# Changing a nanobody against ribosomal protein uS19

The target is small ribosomal subunit protein uS19 from Sulfurihydrogenibium sp.

Target sequence: MGYKGKWNERNKNPYVNEKILKKIIKMNETGERKIIKVWDRSCTITQEMVGHTIAVYNGQKFIPVYIQPEMVGHKLGEFSLTRTFRGHPDKSAKVVKKK

Starting nanobody, numbered sequentially: QVQLVESGGGLVQAGGSLRLSCAVSGRTSNINWVGWFRQAPGKEREFVATIYWSADVALYADSVKGRFTISRDTAKNMVFLQMNSLKIEDTALYYCAVKELGYRRYVPRPENYDYWGQGTQVTVSS

Predicted starting complex, target first:
């Protein structure tokens, strides 16, 4: 069932931000593990992003999100909590507190 | 487990165009990237273009940017390389290759691709 299960069933052409993906690929080539800041909450998480920490904007600040394999196919914004008490992320090591 | 068949190569004059096709068959459920590489006589195999299978995101070698376009049809398991404004330097054997999902992350490099086609010859004449 690989990484194509949920991703492919919901969205045959998921949106992936080319600039983000290219930056991740460059870091993978060099072995660099810098945290990158992204505003694009609608970008789909790809396998190449696994093992990186991406700081995703939530409308006020950048929330660091460590990308786990089970997050592939989800949107970055799903793991960057807004200011409301919306509960918890499905499957991520999200920032637990906003203070 | 994955079979690749290239087609569309041939002889073309400089400034002309060709469209290469790659049919992907076998176990296609784990495809991550599908790319084109080329090898001229006496040279190492080099990256040309690659496309992310699950989304329409493409990467190109600097030498082909603006002239070549990679595309895919996931329903038919096909990948295409539209080559425009061809130069004599583009003469090479062109290979289609598949990188499966896994730990190999350096998509512009031949050693990170798991399956290879037999190649199709592109010859550009002056």
């Amino acid at each position: 069932m690989g990484y194509k299960g949920k991703w492919n069933e919901r969205n045959k052409n998921p949106y992936v931000n080319e600039k983000i993906l290219k930056k991740i690929i460059k870091m993978n080539e060099t072995g660099e593990r810098k945290i990158i800041k992204v505003w694009d909450r609608s970008c789909t998480i790809t396998q190449e992003m696994v093992g990186h920490t991406i700081a995703v904007y939530n409308g006020q600040k950048f929330i660091p999100v460590y990308i786990q394999p089970e997050m592939v196919g989800h949107k970055l914004g799903e793991f960057s909590l807004t200011r409301t008490f919306r509960g918890h992320p499905d499957k991520s090591a999200k920032v637990v507190k906003k203070k | 487990q994955v079979q690749l068949v290239e087609s569309g190569g041939g002889l073309v004059q400089a400034g002309g165009s060709l469209r290469l096709s790659c049919a992907v068959s076998g176990r296609t459920s784990n495809i991550n990237w599908v790319g084109w590489f080329r090898q001229a006589p006496g040279k190492e195999r080099e990256f040309v273009a690659t496309i992310y299978w699950s989304a329409d995101v493409a990467l190109y070698a600097d030498s082909v940017k603006g002239r070549f376009t990679i595309s895919r049809d996931t329903a038919k398991n096909m990948v295409f390389l539209q080559m425009n404004s061809l130069k004599i330097e583009d003469t090479a054997l062109y290979y289609c290759a598949v990188k499966e999902l896994g730990y190999r992350r350096y998509v512009p490099r031949p050693e990170n691709y798991d399956y290879w086609g037999q190649g199709t010859q592109v010859t550009v004449s002056s």

Nothing here is measured: all structures and binding outcomes are computed predictions.

## R to Q at position 105

Q: The binder's R105, in CDR3, hydrogen-bonds to target N28, near the target's similarly charged R33. What's the verdict on this change?

A: Unfavourable, with weaker predicted binding. The candidate has no reliable pose to explain why, and the starting design remains the baseline.

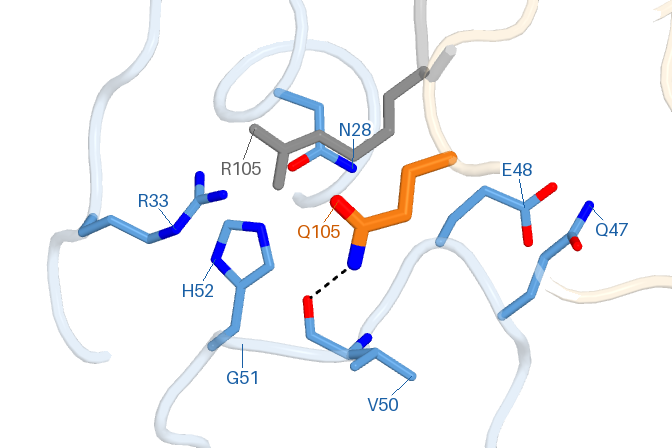
R to Q at position 105, old side chain gray and new orange, with target residues including N28 and R33 in blue. Only one of the repeated predictions is pictured each time, with dashes for its possible hydrogen bonds; the description keeps to bonds found in a majority of the models.

## N to K at position 30, R to K at position 105

Q: In CDR1, N30 grazes target K4, while R105 meets target N28. Keep or toss?

A: Either; predicted binding is similar, and the baseline stays. K30 has no lasting contact. K105 touches N28 and hydrogen-bonds to the target's V50 backbone, so lysine may stand in for arginine.

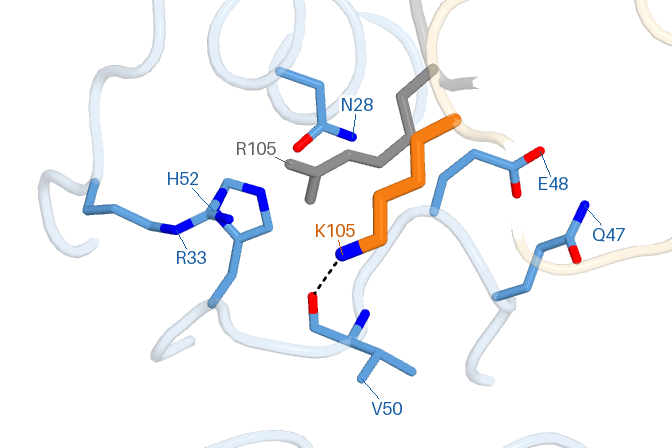
R to K at position 105, with target N28 and V50.

## N to H at position 30, L to E at position 59

Q: N30 brushes target K4, and CDR2's L59 rests against target K22 and I25. Is binding better afterwards, or not?

A: Not. It's predicted to be worse. With the pose uncertain, neither change can be singled out.

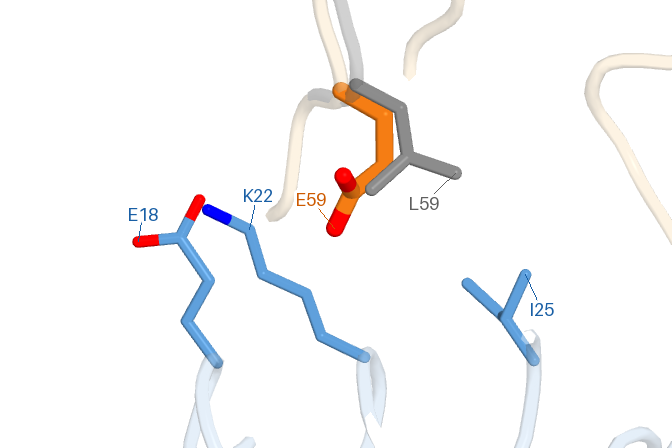
L to E at position 59, with target K22 and I25.

## I to Y at position 31, N to Y at position 32

Q: In CDR1, I31 has no steady partner, while N32 hydrogen-bonds to target E48. Do these tyrosines reduce the binder's hold?

A: Yes, the modelled hold is reduced. Their bulk may fit poorly, though no dependable pose confirms it.

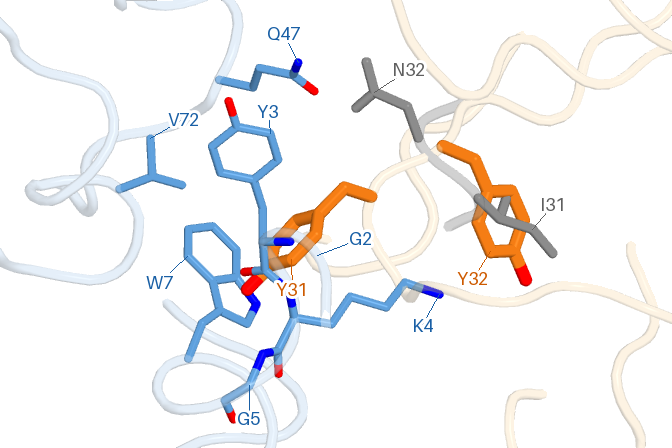
I to Y at position 31 and N to Y at position 32, overlaid on the baseline pose with target K4, W7 and Q47.

## W to R at position 33, R to Q at position 105

Q: CDR1's W33 lies against target L21 and I25 and hydrogen-bonds to E48; R105 meets target N28. Does this pair affect binding?

A: It seems to: predicted binding weakens. The pose is unresolved, but arginine plausibly suits that hydrophobic patch poorly.

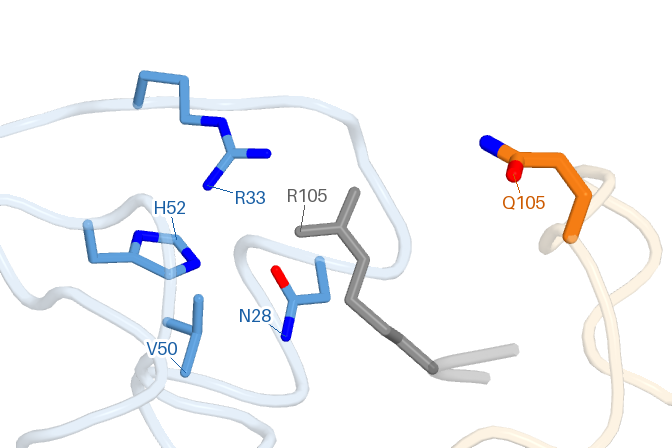
R to Q at position 105, overlaid on the baseline pose with target N28 and R33.

## A to M at position 58, R to S at position 105

Q: CDR2's A58 skims target E18 and K22, and R105 contacts target N28. Does this candidate bind worse than the baseline?

A: Yes, worse by prediction, with no trustworthy contacts to explain it.

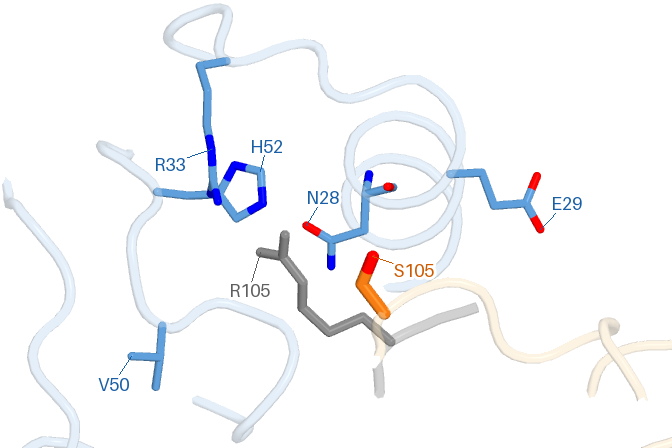
R to S at position 105, overlaid on the baseline pose with target N28 and R33.

## S to G at position 54, R to Y at position 104

Q: CDR2's S54 lightly touches target W7 and K12 through P14; CDR3's R104 has no steady contact. What's the verdict?

A: Unfavourable, with weaker computed binding. An uncertain pose leaves the cause open.

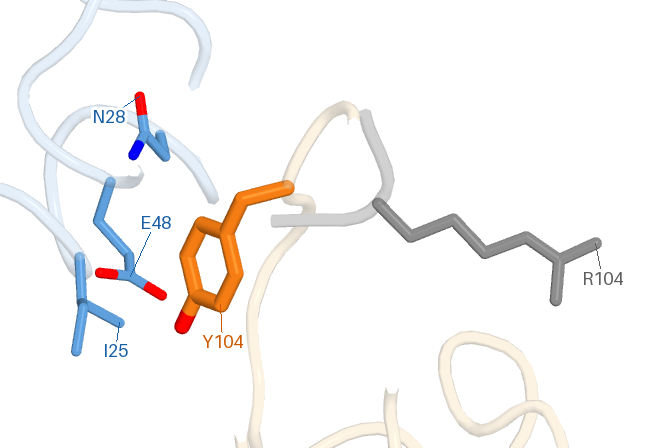
R to Y at position 104, overlaid on the baseline pose with target I25, N28 and E48.

## L to D at position 59

Q: The binder's L59 leans on target K22 and I25. Keep or toss the aspartate?

A: Toss; predicted binding worsens. No clear pose emerges, but this baseline may depend on leucine's nonpolar contact.

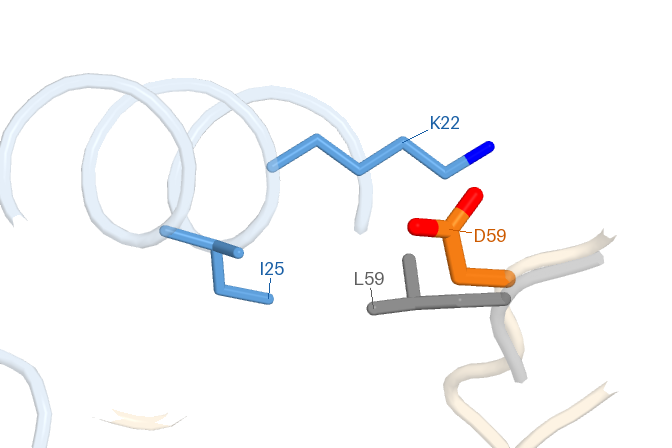
L to D at position 59, with target K22 and I25.

## V to L at position 57, L to T at position 59

Q: In CDR2, V57 nestles against target V16, E18 and L21, and L59 against target K22 and I25. Is binding better afterwards?

A: No, it's predicted to be worse. Side-chain shape may matter here, though the pose is too doubtful to tell.

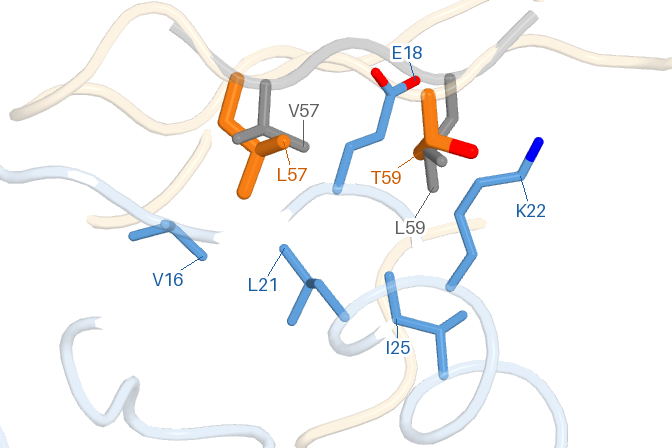
V to L at position 57 and L to T at position 59, with target V16, L21 and I25.

## I to R at position 31, A to V at position 58

Q: The binder's I31 lacks a steady partner, and A58 just reaches target E18 and K22. Do these changes loosen the hold?

A: Yes, the predicted hold is reduced, with no settled pose to show why.

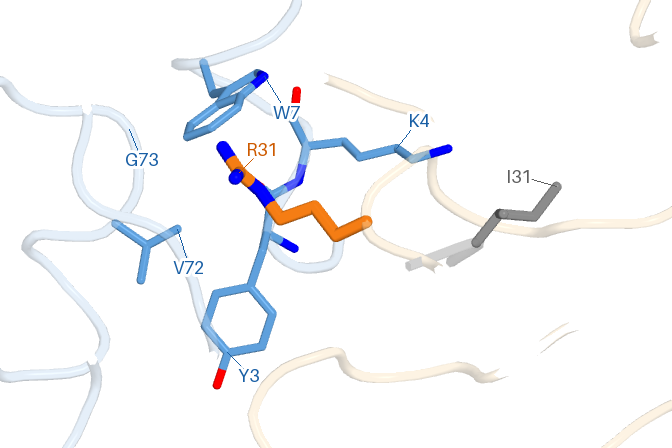
I to R at position 31, overlaid on the baseline pose with target Y3, K4 and W7.

## L to I at position 101

Q: CDR3's L101 sits against target Q47. Tell me whether this change affects binding.

A: It doesn't appear to in the prediction. I101 still touches Q47, probably because the side chains are similar in size and chemistry. The starting design remains the baseline.

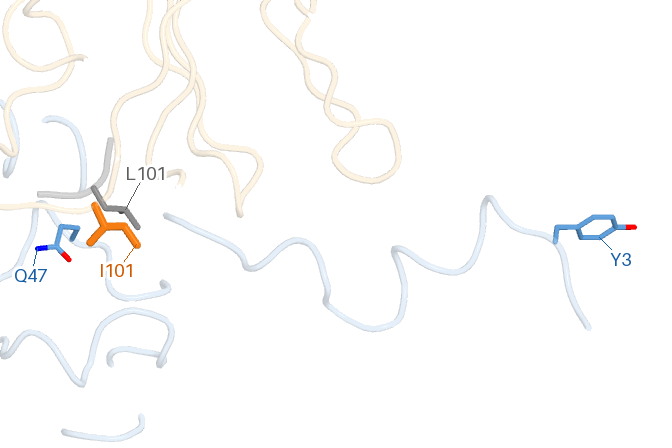
L to I at position 101, with target Y3 and Q47.

## Y to R at position 106

Q: CDR3's Y106 touches target N28 and E29 and hydrogen-bonds to N28's backbone. Does this candidate bind worse than the baseline?

A: No, it's predicted to be far better, and becomes the baseline. R106 keeps the backbone bond and the E29 contact. Elsewhere, binder R109 gains a salt bridge to E29, and the backbones of binder S29 and A58 hydrogen-bond to target N8 and K22, respectively. Positive charge likely suits the acidic E29 and may help the whole binder settle.

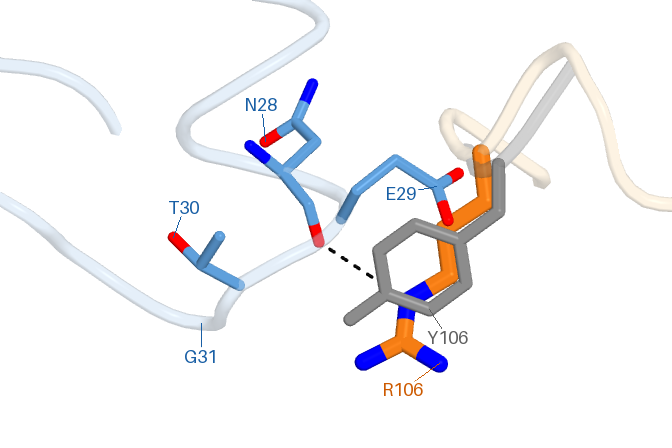
Y to R at position 106, with target N28 and E29.

## R to Q at position 105, P to M at position 108

Q: R105 now touches target N28 and E48 and bonds to V50's backbone, still near R33. CDR3's P108 rests on target E29. What's the verdict?

A: Favourable: predicted binding improves, and both changes join the baseline. Q105 hydrogen-bonds to the target backbone at Q47, E48 and V50, without repelling R33. M108 touches E29 and bonds to it through its own backbone. Glutamine alone hurt the starting design, so its value probably depends on R106, M108 or both.

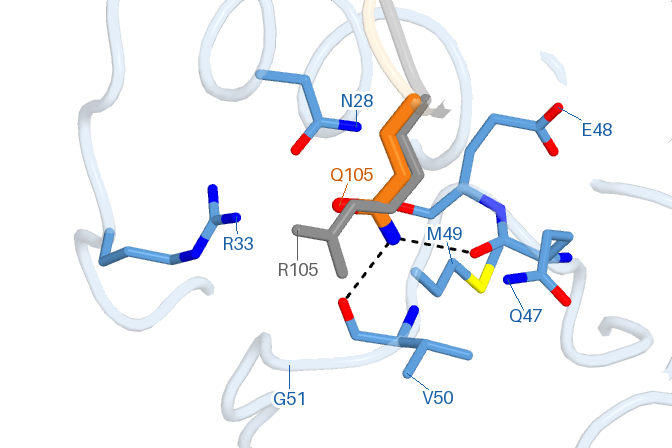
R to Q at position 105, with target R33, Q47, E48 and V50.

## L to D at position 59, G to D at position 102

Q: L59 still meets target K22 and I25, while CDR3's G102 grazes target K4 and Q47. Keep or toss?

A: Keep both; predicted binding improves, giving a new baseline. D59 retains K22 and forms a salt bridge with target K26, while D102 only brushes target Y3 and Q47. Binder L101 trades a backbone bond to K4 for contact with Y3 and Q47, and binder M108 reaches I25.

M108 may cover the patch that leucine vacates, which could explain why D59 fares differently now. Neither change is isolated here, however.

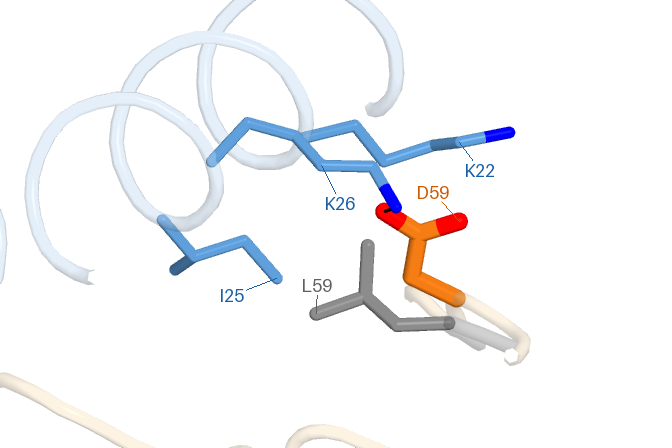
L to D at position 59, with target K22, I25 and K26.

## D to L at position 59, Q to L at position 105

Q: D59 pairs with target K26, and Q105 hydrogen-bonds to target R33 and the Q47, E48 and V50 backbone. Is binding better with leucines, or not?

A: Not. It's predicted to be far worse, so the baseline stays. L59 regains target I25 but lacks the salt bridge. L105 touches target N28 and Q47, but its side chain cannot hydrogen-bond. Binder L101 and M108 also lose target Y3 and I25, respectively. The missing polar contacts likely contribute, in unknown shares.

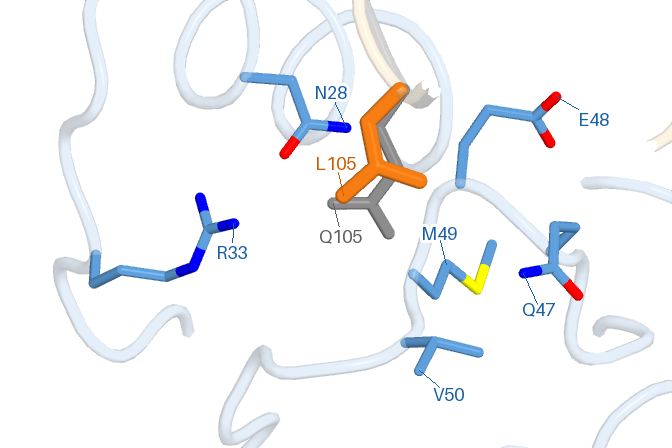
Q to L at position 105, with target N28, R33 and Q47.

## N to I at position 32, L to P at position 101

Q: N32 hydrogen-bonds to target E48, and L101 fits against target Y3, W7 and Q47. Do these changes reduce the hold?

A: Yes, the modelled hold drops sharply, and both are discarded. I32 touches Q47 instead of bonding to E48, and P101 only skims Q47. Binder Y52 loses W7, although binder D102 gains a backbone bond to Q47. The lost E48 bond and lost contact with the aromatic rings may both matter.

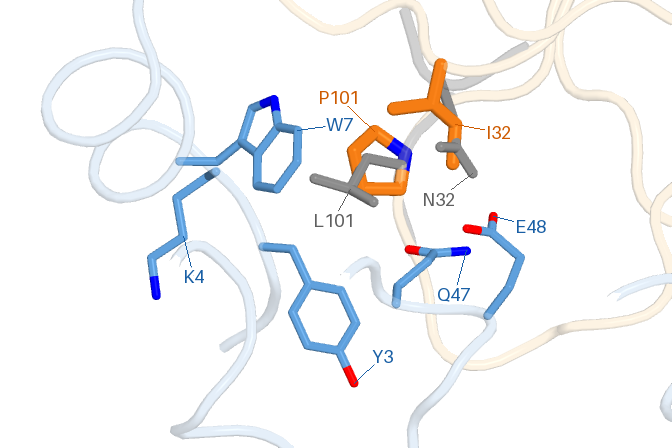
N to I at position 32 and L to P at position 101, with target Y3, W7, Q47 and E48.

## What this target wants

The best design carries D59, D102, Q105, R106 and M108. It has a confidently modelled interface and is predicted to bind far better than the start.

Final sequence: QVQLVESGGGLVQAGGSLRLSCAVSGRTSNINWVGWFRQAPGKEREFVATIYWSADVADYADSVKGRFTISRDTAKNMVFLQMNSLKIEDTALYYCAVKELDYRQRVMRPENYDYWGQGTQVTVSS

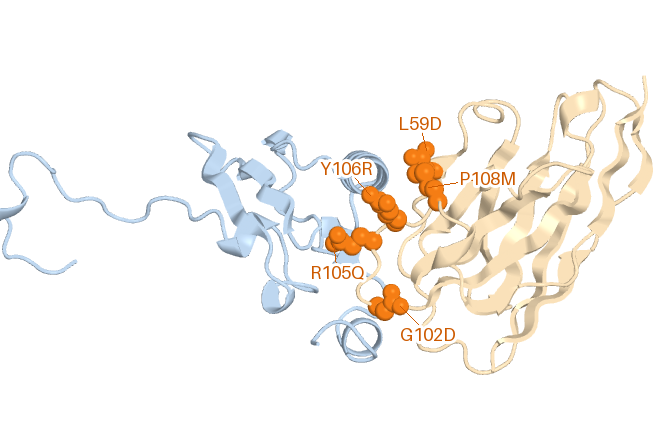
The final complex, with the target pale blue, the binder pale orange and changed side chains as orange spheres.

The predictions favor a binder that covers the target's W7, V16, L21 and I25 with aromatic and hydrophobic side chains, here W33, Y52, V57, V107 and M108. Binder position 101 suits a branched hydrophobic residue, with leucine reaching target Y3, W7 and Q47.

Around that core, they favor matched polar groups. Arginine at binder position 106, beside target E29, is the clearest single gain, and binder R109 pairs with the same glutamate. With R106 and M108 present, the favored designs use Q105 to bond to the target backbone and D59, accompanied by D102, to pair with target K26. Binder N32 and W33 supply hydrogen bonds to target E48.

The predictions discourage hydrophobic replacements at binder positions 32 and 105, arginine at 33 and proline at 101, though each appears only alongside another change. They also caution against judging a residue out of context: Q105 and D59 each weaken predicted binding in the starting design, yet both belong to the best one.